Side-chain requirements of a nanobody directed at an actinomycete monooxygenase

A surface that mixes hydrocarbon with polar groups sets a binder two tasks: to cover the nonpolar atoms, and to compensate any polar group that it strips of water. The site studied here, on the antibiotic biosynthesis monooxygenase from Actinomycetes, posed both, since its helices and strands carried aliphatic and aromatic residues beside amides and carboxylates. Every structure and binding effect described was computed rather than measured.

Target sequence: MIFIAVRFTVRSTERDNWLPAVEDFTVATRREPGNVFFDWSSSVENPDQFVLLEAFASAEAGAAHVQSEHFAAAMDRMADLVAETPEIINVEVPGEGWSRMAELQPRTS

Starting nanobody sequence: QLQLVESGGGLVQAGGSMRLSCAASRNIRFYELGWHRQAPGKQRELVAKIILDRADYADSVKGRFTISRDNTKNTVYLQMNSLKVEDTAVYYCAAEALLVGLTYWGQGTQVTVSS

This is the structural model for those sequences.
């Protein structure tokens, strides 16, 4: 599995436009057979920053994602909104997705 | 799969020029494209790379080599000018999907610079 974190810094005037602008990209990516997850989060410390956590089943699945029409459309749209080139970390990890953090259990009955 | 095929290598005299081409089997717009070379008994080294319209060069080739791309032809080029005997190597085309760290390589083309 290839795990990827991308940190986007958007222009302050476009912050409220970001999540609507990436909705079609998100939906299309989640339909790819090789996509494991594709999750957006907002930074608590910087309201102009959004973090994307994503994973692909293989490097080849990630290459197919980069070749897709929805990737190209997203790059063209995001170029109008970002304040700088996004930052990225990628790593190959064992496993097929999220595992449970057993050290923390919800307090329930 | 992305396939890469180099062409344009051969024998050239020192001080001469040569242009290498690399044809890709698919769209290369969002790949980091590069040329690497490996001289006999040496490790493969980066010569030049390009992502979108930004190019970077090894110090040993700055001012002499130019990398360029044609997305409509899915082709990347290396224009080599003022060639030196030390430029003799097998030259490899590379394309990297940076998002996932996957690199595709060509088979290589021999460049021989004679004095």
């Amino acid at each position: 599995m290839i795990f990827i974190a991308v940190r986007f810094t958007v222009r302050s005037t476009e912050r409220d436009n970001w999540l609507p602008a990436v909705e079609d990209f998100t939906v299309a990516t989640r339909r790819e057979p090789g996509n494991v997850f594709f999750d957006w989060s907002s930074s608590v410390e910087n309201p102009d920053q959004f973090v994307l956590l994503e994973a692909f089943a293989s490097a080849e699945a990630g290459a197919a994602h980069v070749q897709s029409e929805h990737f190209a459309a997203a790059m063209d749209r995001m170029a109008d909104l970002v304040a700088e080139t996004p930052e990225i970390i990628n790593v190959e990890v064992p496993g097929e997705g999220w595992s449970r953090m057993a050290e923390l259990q919800p307090r329930t009955s | 799969q992305l396939q890469l095929v180099e062409s344009g290598g051969g024998l050239v005299q020192a001080g001469g020029s040569m242009r290498l081409s690399c044809a890709a089997s698919r769209n290369i717009r969002f790949y980091e494209l590069g040329w690497h070379r490996q001289a006999p008994g040496k490790q493969r080294e980066l010569v030049a790379k390009i992502i979108l319209d930004r190019a970077d060069y090894a110090d040993s080739v700055k001012g002499r080599f130019t990398i360029s791309r044609d997305n409509t032809k899915n082709t990347v080029y290396l224009q080599m000018n003022s060639l030196k005997v030390e430029d003799t190597a097998v030259y490899y085309c590379a394309a990297e999907a940076l998002l996932v760290g996957l690199t595709y390589w060509g088979q290589g083309t021999q460049v021989t610079v004679s004095s």

Residues were numbered sequentially along each chain, without an antibody scheme. The nanobody met the target through its CDR1 and CDR3 loops. Each round made replacements in the baseline, the best nanobody up to that point, and was judged against it.

Round 1 put glutamine in place of Tyr31, a CDR1 residue that hydrogen-bonded to target Gln67. Predicted affinity was essentially unchanged, and tyrosine stayed. Gln31 only grazed target Val66 and Gln67, while binder Ala97 and Tyr104 settled against target Ala63. The hydrogen bond was apparently either dispensable or offset by these contacts.

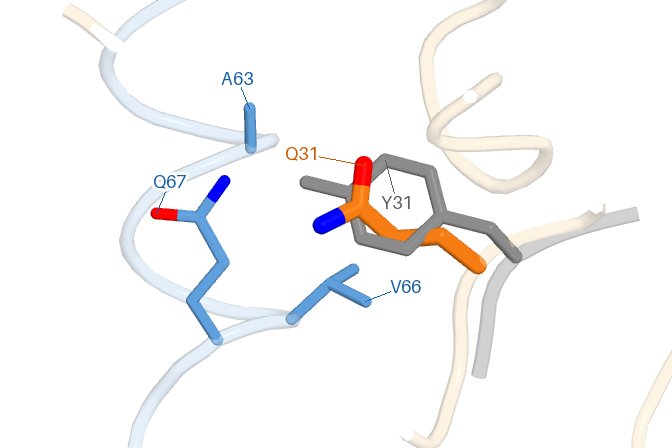
Glutamine (orange) in place of Tyr31 (gray), with target Ala63, Val66 and Gln67 in blue. Only one of the repeated predictions is pictured each time, with dashes for its possible hydrogen bonds; the text goes by what most predictions agree on, which may be fewer bonds.

Round 2 tested tyrosine in place of Arg29, the CDR1 salt-bridge partner of target Asp76. The variant underperformed badly in silico. No reliable bound structure emerged, leaving the cause uncertain, although a rigid aromatic ring may have been hard to accommodate there.

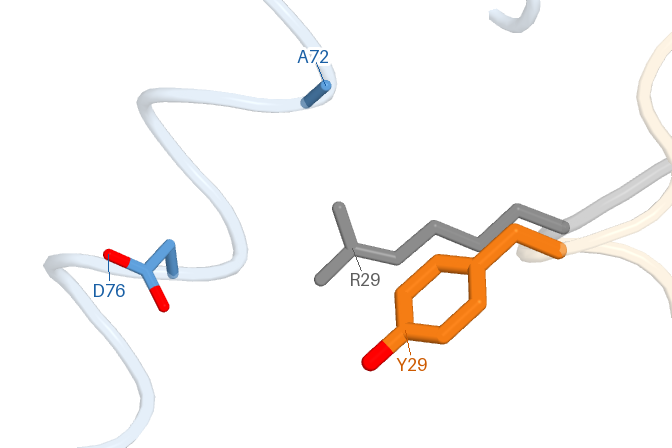
Tyrosine in place of Arg29, near target Ala72 and Asp76.

Round 3 introduced glutamine in place of both Asn27, whose backbone hydrogen-bonded to target Gln67, and Leu99, which lay in CDR3 against target Ile4 and Val66. Predicted binding was far weaker, and the complex could not be modelled with confidence. Burying an amide among hydrocarbons was a plausible cost, but neither replacement was tested alone.

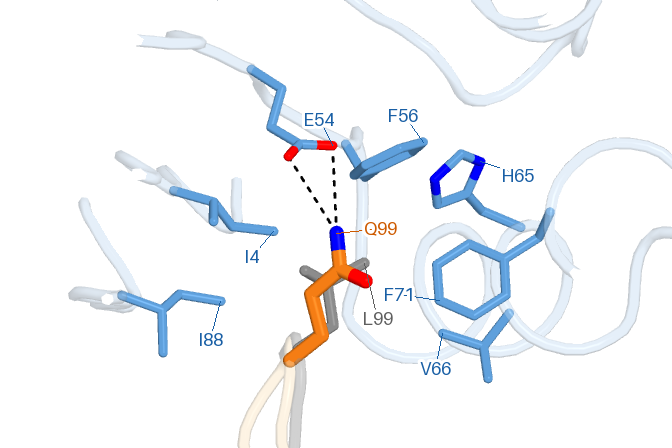
Glutamine in place of Leu99, with target residues including Ile4, Phe56 and Val66.

In round 4, threonine stood in place of Val100, a CDR3 residue nestled against target Ile2, Ala59 and Gly62. Predicted affinity fell sharply, leaving no dependable binding geometry. Threonine is shaped like valine but exchanges a methyl for a hydroxyl, which probably lost water without finding a partner.

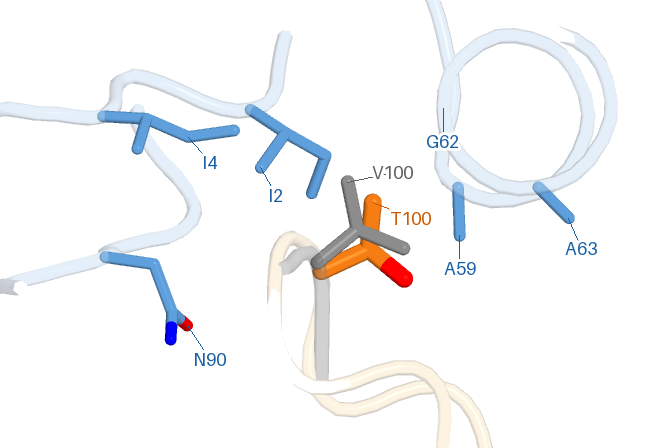
Threonine in place of Val100, beside target Ile2, Ala59 and Gly62.

Round 5 placed glutamate in place of Arg26, a CDR1 residue that merely brushed target Gln67. Predicted binding held level, and arginine was retained. Glutamate made equally faint contact, suggesting that charge mattered little here.

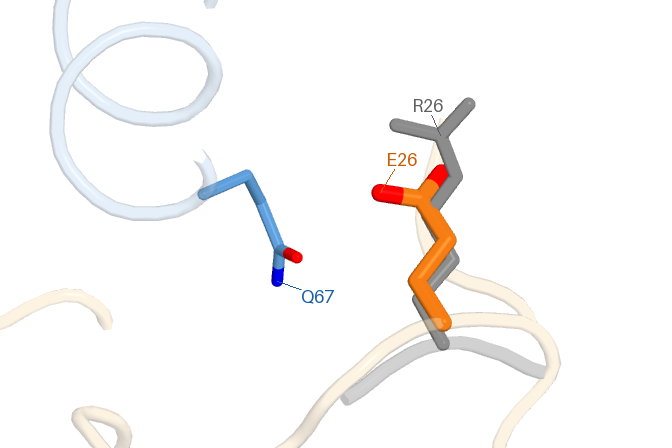
Glutamate in place of Arg26, near target Gln67.

Round 6 combined threonine in place of Asn27, the backbone partner of target Gln67, with tyrosine in place of Val100, which touched target Ile2, Ala59 and Gly62. The pair greatly underperformed in silico and yielded no credible complex. Tyrosine may have overfilled valine's space, though a contribution from Thr27 could not be excluded.

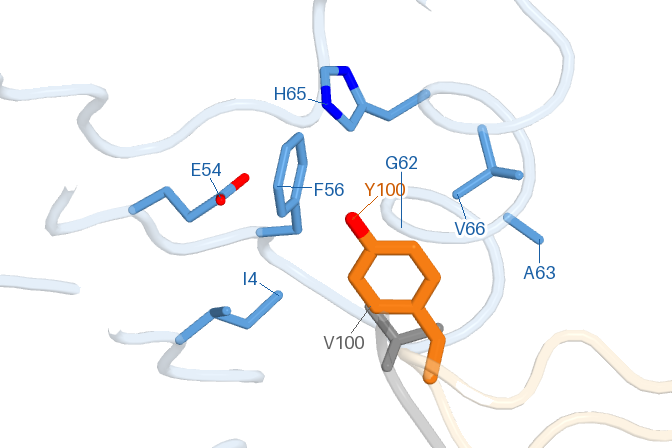
Tyrosine in place of Val100, with target residues including Ile4, Phe56 and His65.

Round 7 tried threonine in place of Arg26, at its glancing contact with target Gln67. There was no appreciable change in predicted affinity, and the baseline stood. Thr26 did hydrogen-bond to Gln67, but such a bond may only repay the bonds to water that it displaces.

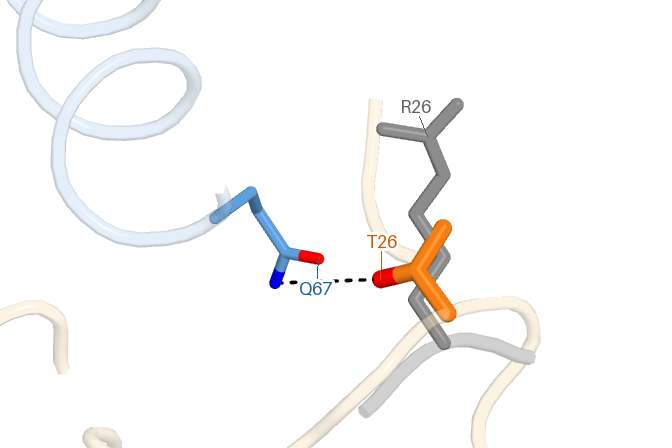
Threonine in place of Arg26, near target Gln67.

Alanine in place of Val100, which rested on target Ile2, Ala59 and Gly62, was the subject of round 8. Predicted binding was much weaker. The nanobody could not be positioned reliably, perhaps because removing two methyl groups left this nonpolar patch poorly covered.

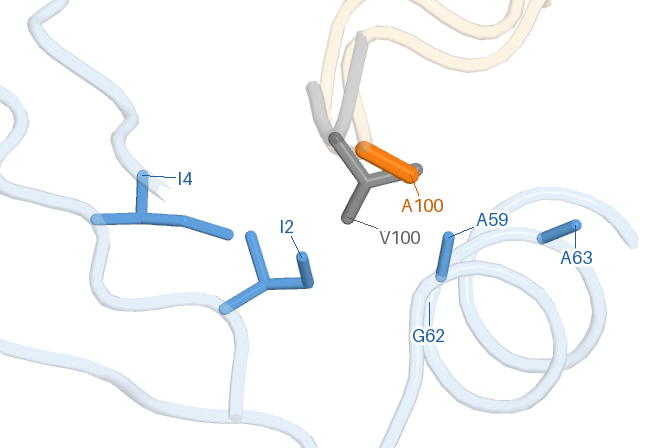
Alanine in place of Val100, laid onto the baseline pose beside target Ile2, Ala59 and Gly62.

Round 9 put tryptophan in place of Leu102, a CDR3 residue lying against target Ala59. A large fall in predicted affinity followed, with no trustworthy bound arrangement. The indole ring was possibly too bulky to sit so close to the target helix.

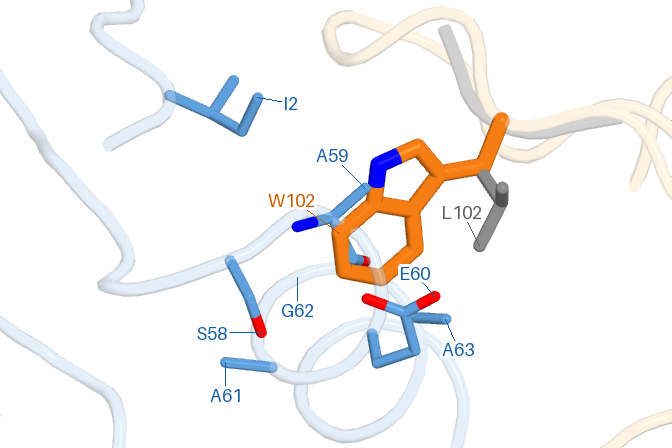
Tryptophan in place of Leu102, laid onto the baseline pose near target Ala59, Glu60 and Ala63.

Round 10 paired methionine in place of Phe30, which contacted target Phe71, Ala72 and Met75 from CDR1, with tyrosine in place of Leu102, the neighbour of target Ala59. This variant underperformed by a wide margin in silico, and its placement was uncertain. Losing a flat ring at position 30, adding one at 102, or both could have been responsible.

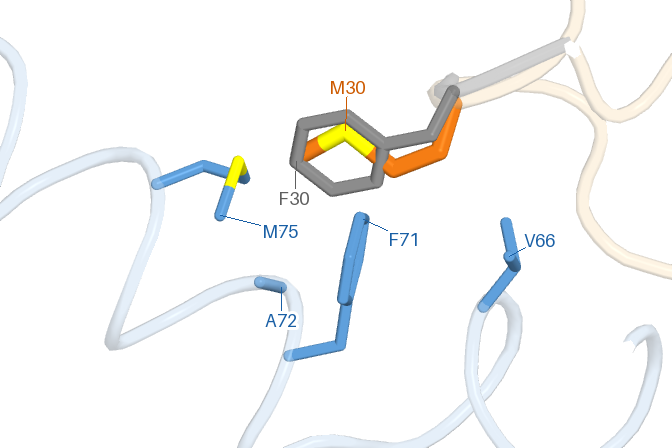
Methionine in place of Phe30, with target Val66, Phe71, Ala72 and Met75.

Round 11 introduced asparagine in place of Gly101, a CDR3 residue that scarcely reached target Asn90. Predicted affinity rose, and the variant replaced the starting design as the baseline. Asn101 hydrogen-bonded to Asn90, probably reinforcing the attachment already made to that strand residue by the backbone of binder Leu98. Amides suit each other because each can both donate and accept hydrogen bonds.

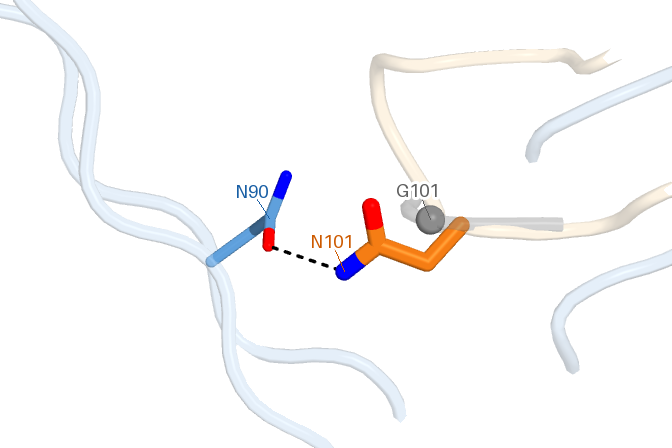
Asparagine in place of Gly101, beside target Asn90.

Round 12 tested valine in place of Ala97, which sat in CDR3 against target Ala63. The variant outperformed the baseline in silico and was carried forward. Val97 reached target Val66 as well as Ala63, and the added nonpolar burial seemingly outweighed a lost contact between binder Leu102 and target Glu60.

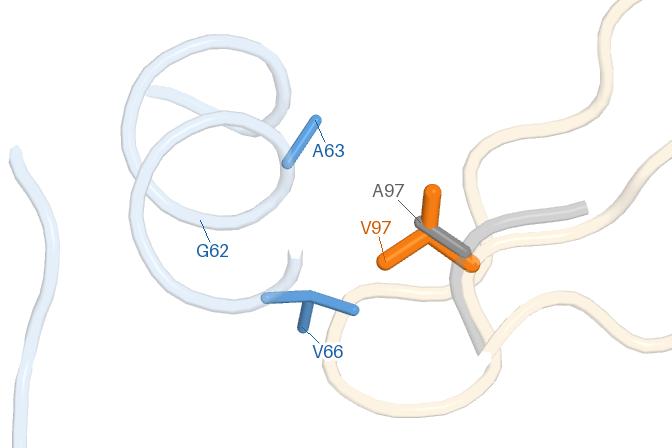
Valine in place of Ala97, with target Gly62, Ala63 and Val66.

Round 13 brought serine in place of Arg26, which skimmed target Gln67, and isoleucine in place of Tyr31, which both leaned on and hydrogen-bonded to it. Predicted binding was stronger, and both replacements entered the baseline. Ser26 now hydrogen-bonded to Gln67, Ile31 maintained the packing, and binder Leu102 regained target Glu60. Dividing the polar and nonpolar roles between two residues may have helped, but neither could be credited alone.

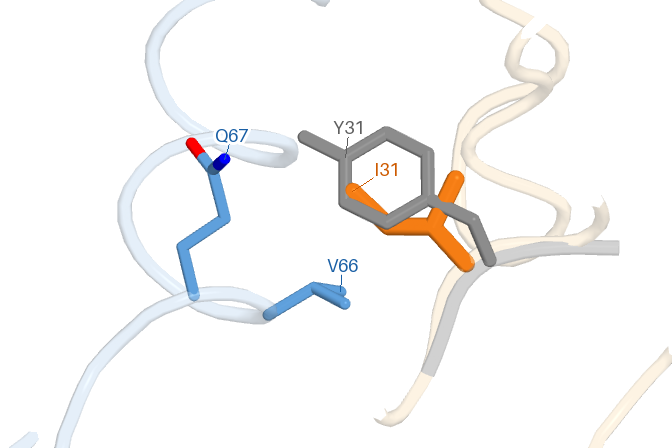
Isoleucine in place of Tyr31, near target Val66 and Gln67.

Round 14 examined isoleucine in place of Val100, still seated on target Ile2, Ala59 and Gly62. Predicted affinity fell. Ile100 kept the same partners, while binder Leu99 gained target Ile88 and binder Leu102 lost target Glu60. These contacts did not clearly explain the result, although the extra carbon may have nudged the loop aside.

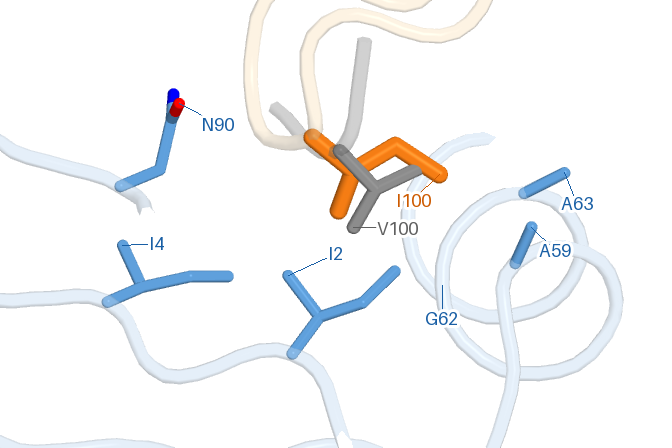
Isoleucine in place of Val100, beside target Ile2, Ala59 and Gly62.

In round 15, phenylalanine stood in place of Tyr104, a CDR3 residue in slight contact with target Glu60 and Ala63. The variant roughly matched the baseline in silico and was not adopted. Phe104 made no persistent target contact, implying that the hydroxyl had contributed little.

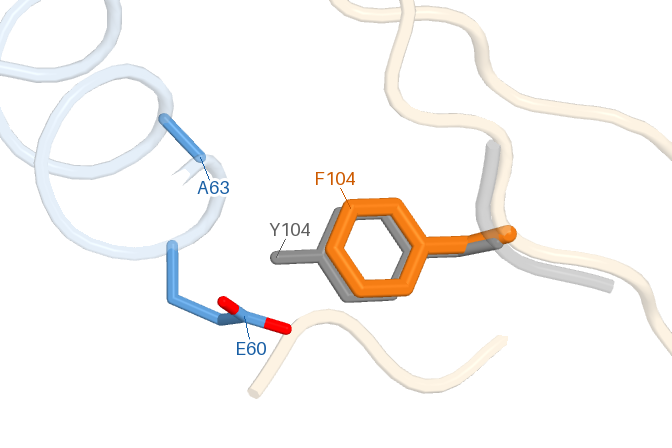
Phenylalanine in place of Tyr104, with target Glu60 and Ala63.

Round 16 put glycine in place of Leu99, whose side chain met target Ile4 and Val66 and whose backbone hydrogen-bonded to target Asn90. Predicted binding was weaker. Gly99 only grazed target Ile2, Ile4, Ile88 and Asn90, and binder Leu98 also lost its backbone bond to Asn90. Leucine therefore appeared both to fill a hydrophobic space and to steady the adjoining backbone.

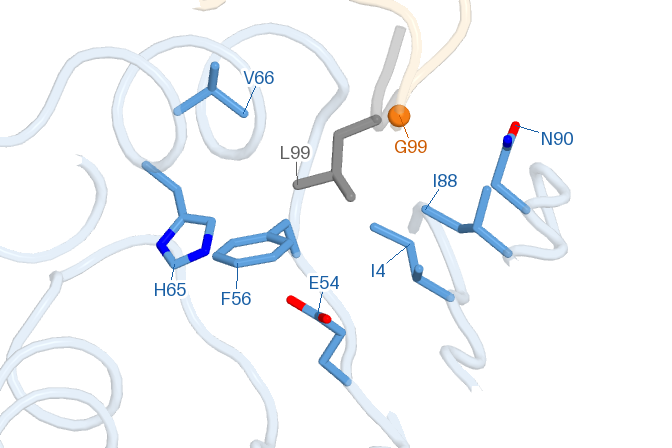
Glycine in place of Leu99, with target residues including Ile4, Val66, Ile88 and Asn90.

Round 17 tried alanine in place of Arg29, still paired with target Asp76. Predicted affinity hardly moved, and arginine remained. Ala29 had no lasting contact with the target, so the salt bridge seemed expendable. The loss in round 2 thus more likely came from adding tyrosine than from removing the charge, although the baselines differed.

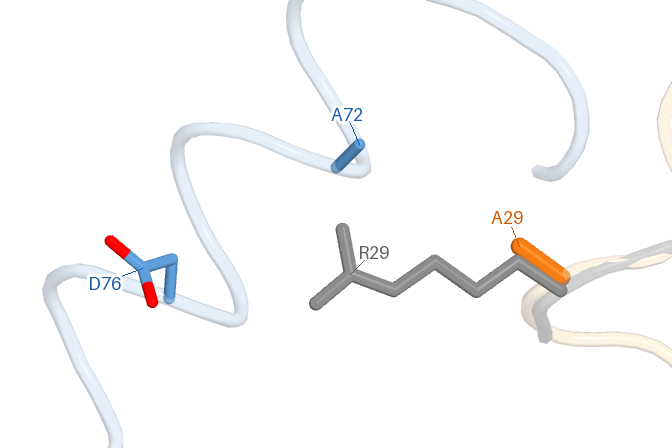
Alanine in place of Arg29, near target Ala72 and Asp76.

Round 18 tested leucine in place of Ser26, a hydrogen-bond partner of target Gln67. The variant underperformed in silico. Leu26 lay against Gln67, but binder Asn27 lost its backbone bond to that residue and binder Ile31 lost its packing there. Since the longer arginine had been tolerated, leucine's branched, nonpolar bulk was a likelier cause than size alone.

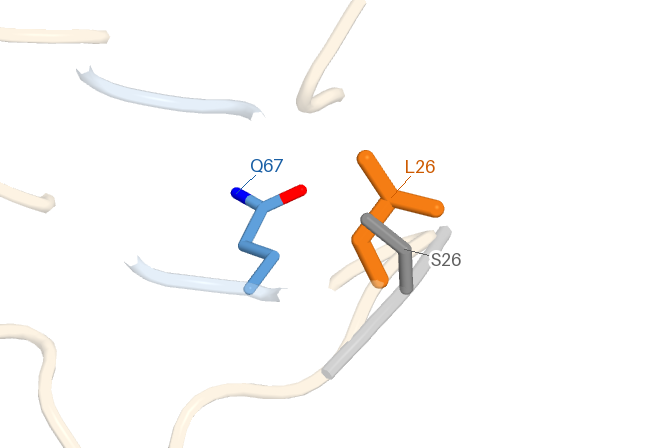
Leucine in place of Ser26, beside target Gln67.

The best design was the baseline established in round 13, carrying Ser26, Ile31, Val97 and Asn101. It far outperformed the starting nanobody in silico, and its interface was modelled with confidence.

Final nanobody sequence: QLQLVESGGGLVQAGGSMRLSCAASSNIRFIELGWHRQAPGKQRELVAKIILDRADYADSVKGRFTISRDNTKNTVYLQMNSLKVEDTAVYYCAAEVLLVNLTYWGQGTQVTVSS

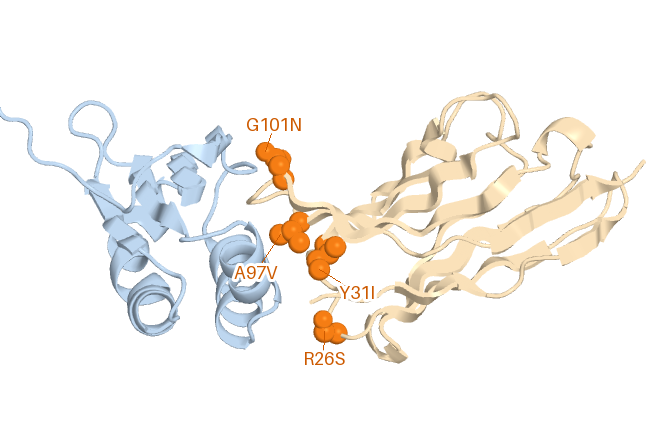
The final complex, with the target pale blue, the nanobody pale orange and the side chains that differ from the start as orange spheres.

Overall, the predictions favored a closely fitted aliphatic CDR3: Val97 on target Ala63 and Val66, Leu99 on target Ile4 and Val66, Val100 on target Ile2, Ala59 and Gly62, and Leu102 on target Ala59 and Glu60. Around this core they favored hydrogen bonds to two target amides. Target Asn90 was held by binder Asn101 and the backbones of Leu98 and Leu99, and target Gln67 by binder Ser26 and Asn27, with Ile31 alongside. Binder Phe30 covered target Phe71, Ala72 and Met75, although its importance was never isolated.

Charge at binder positions 26 and 29 and the hydroxyl at 104 made little predicted difference. The predictions disfavored leucine at 26, tyrosine at 29, glycine at 99 and tryptophan at 102. They were most exacting at position 100, where smaller, larger and more polar side chains all underperformed valine.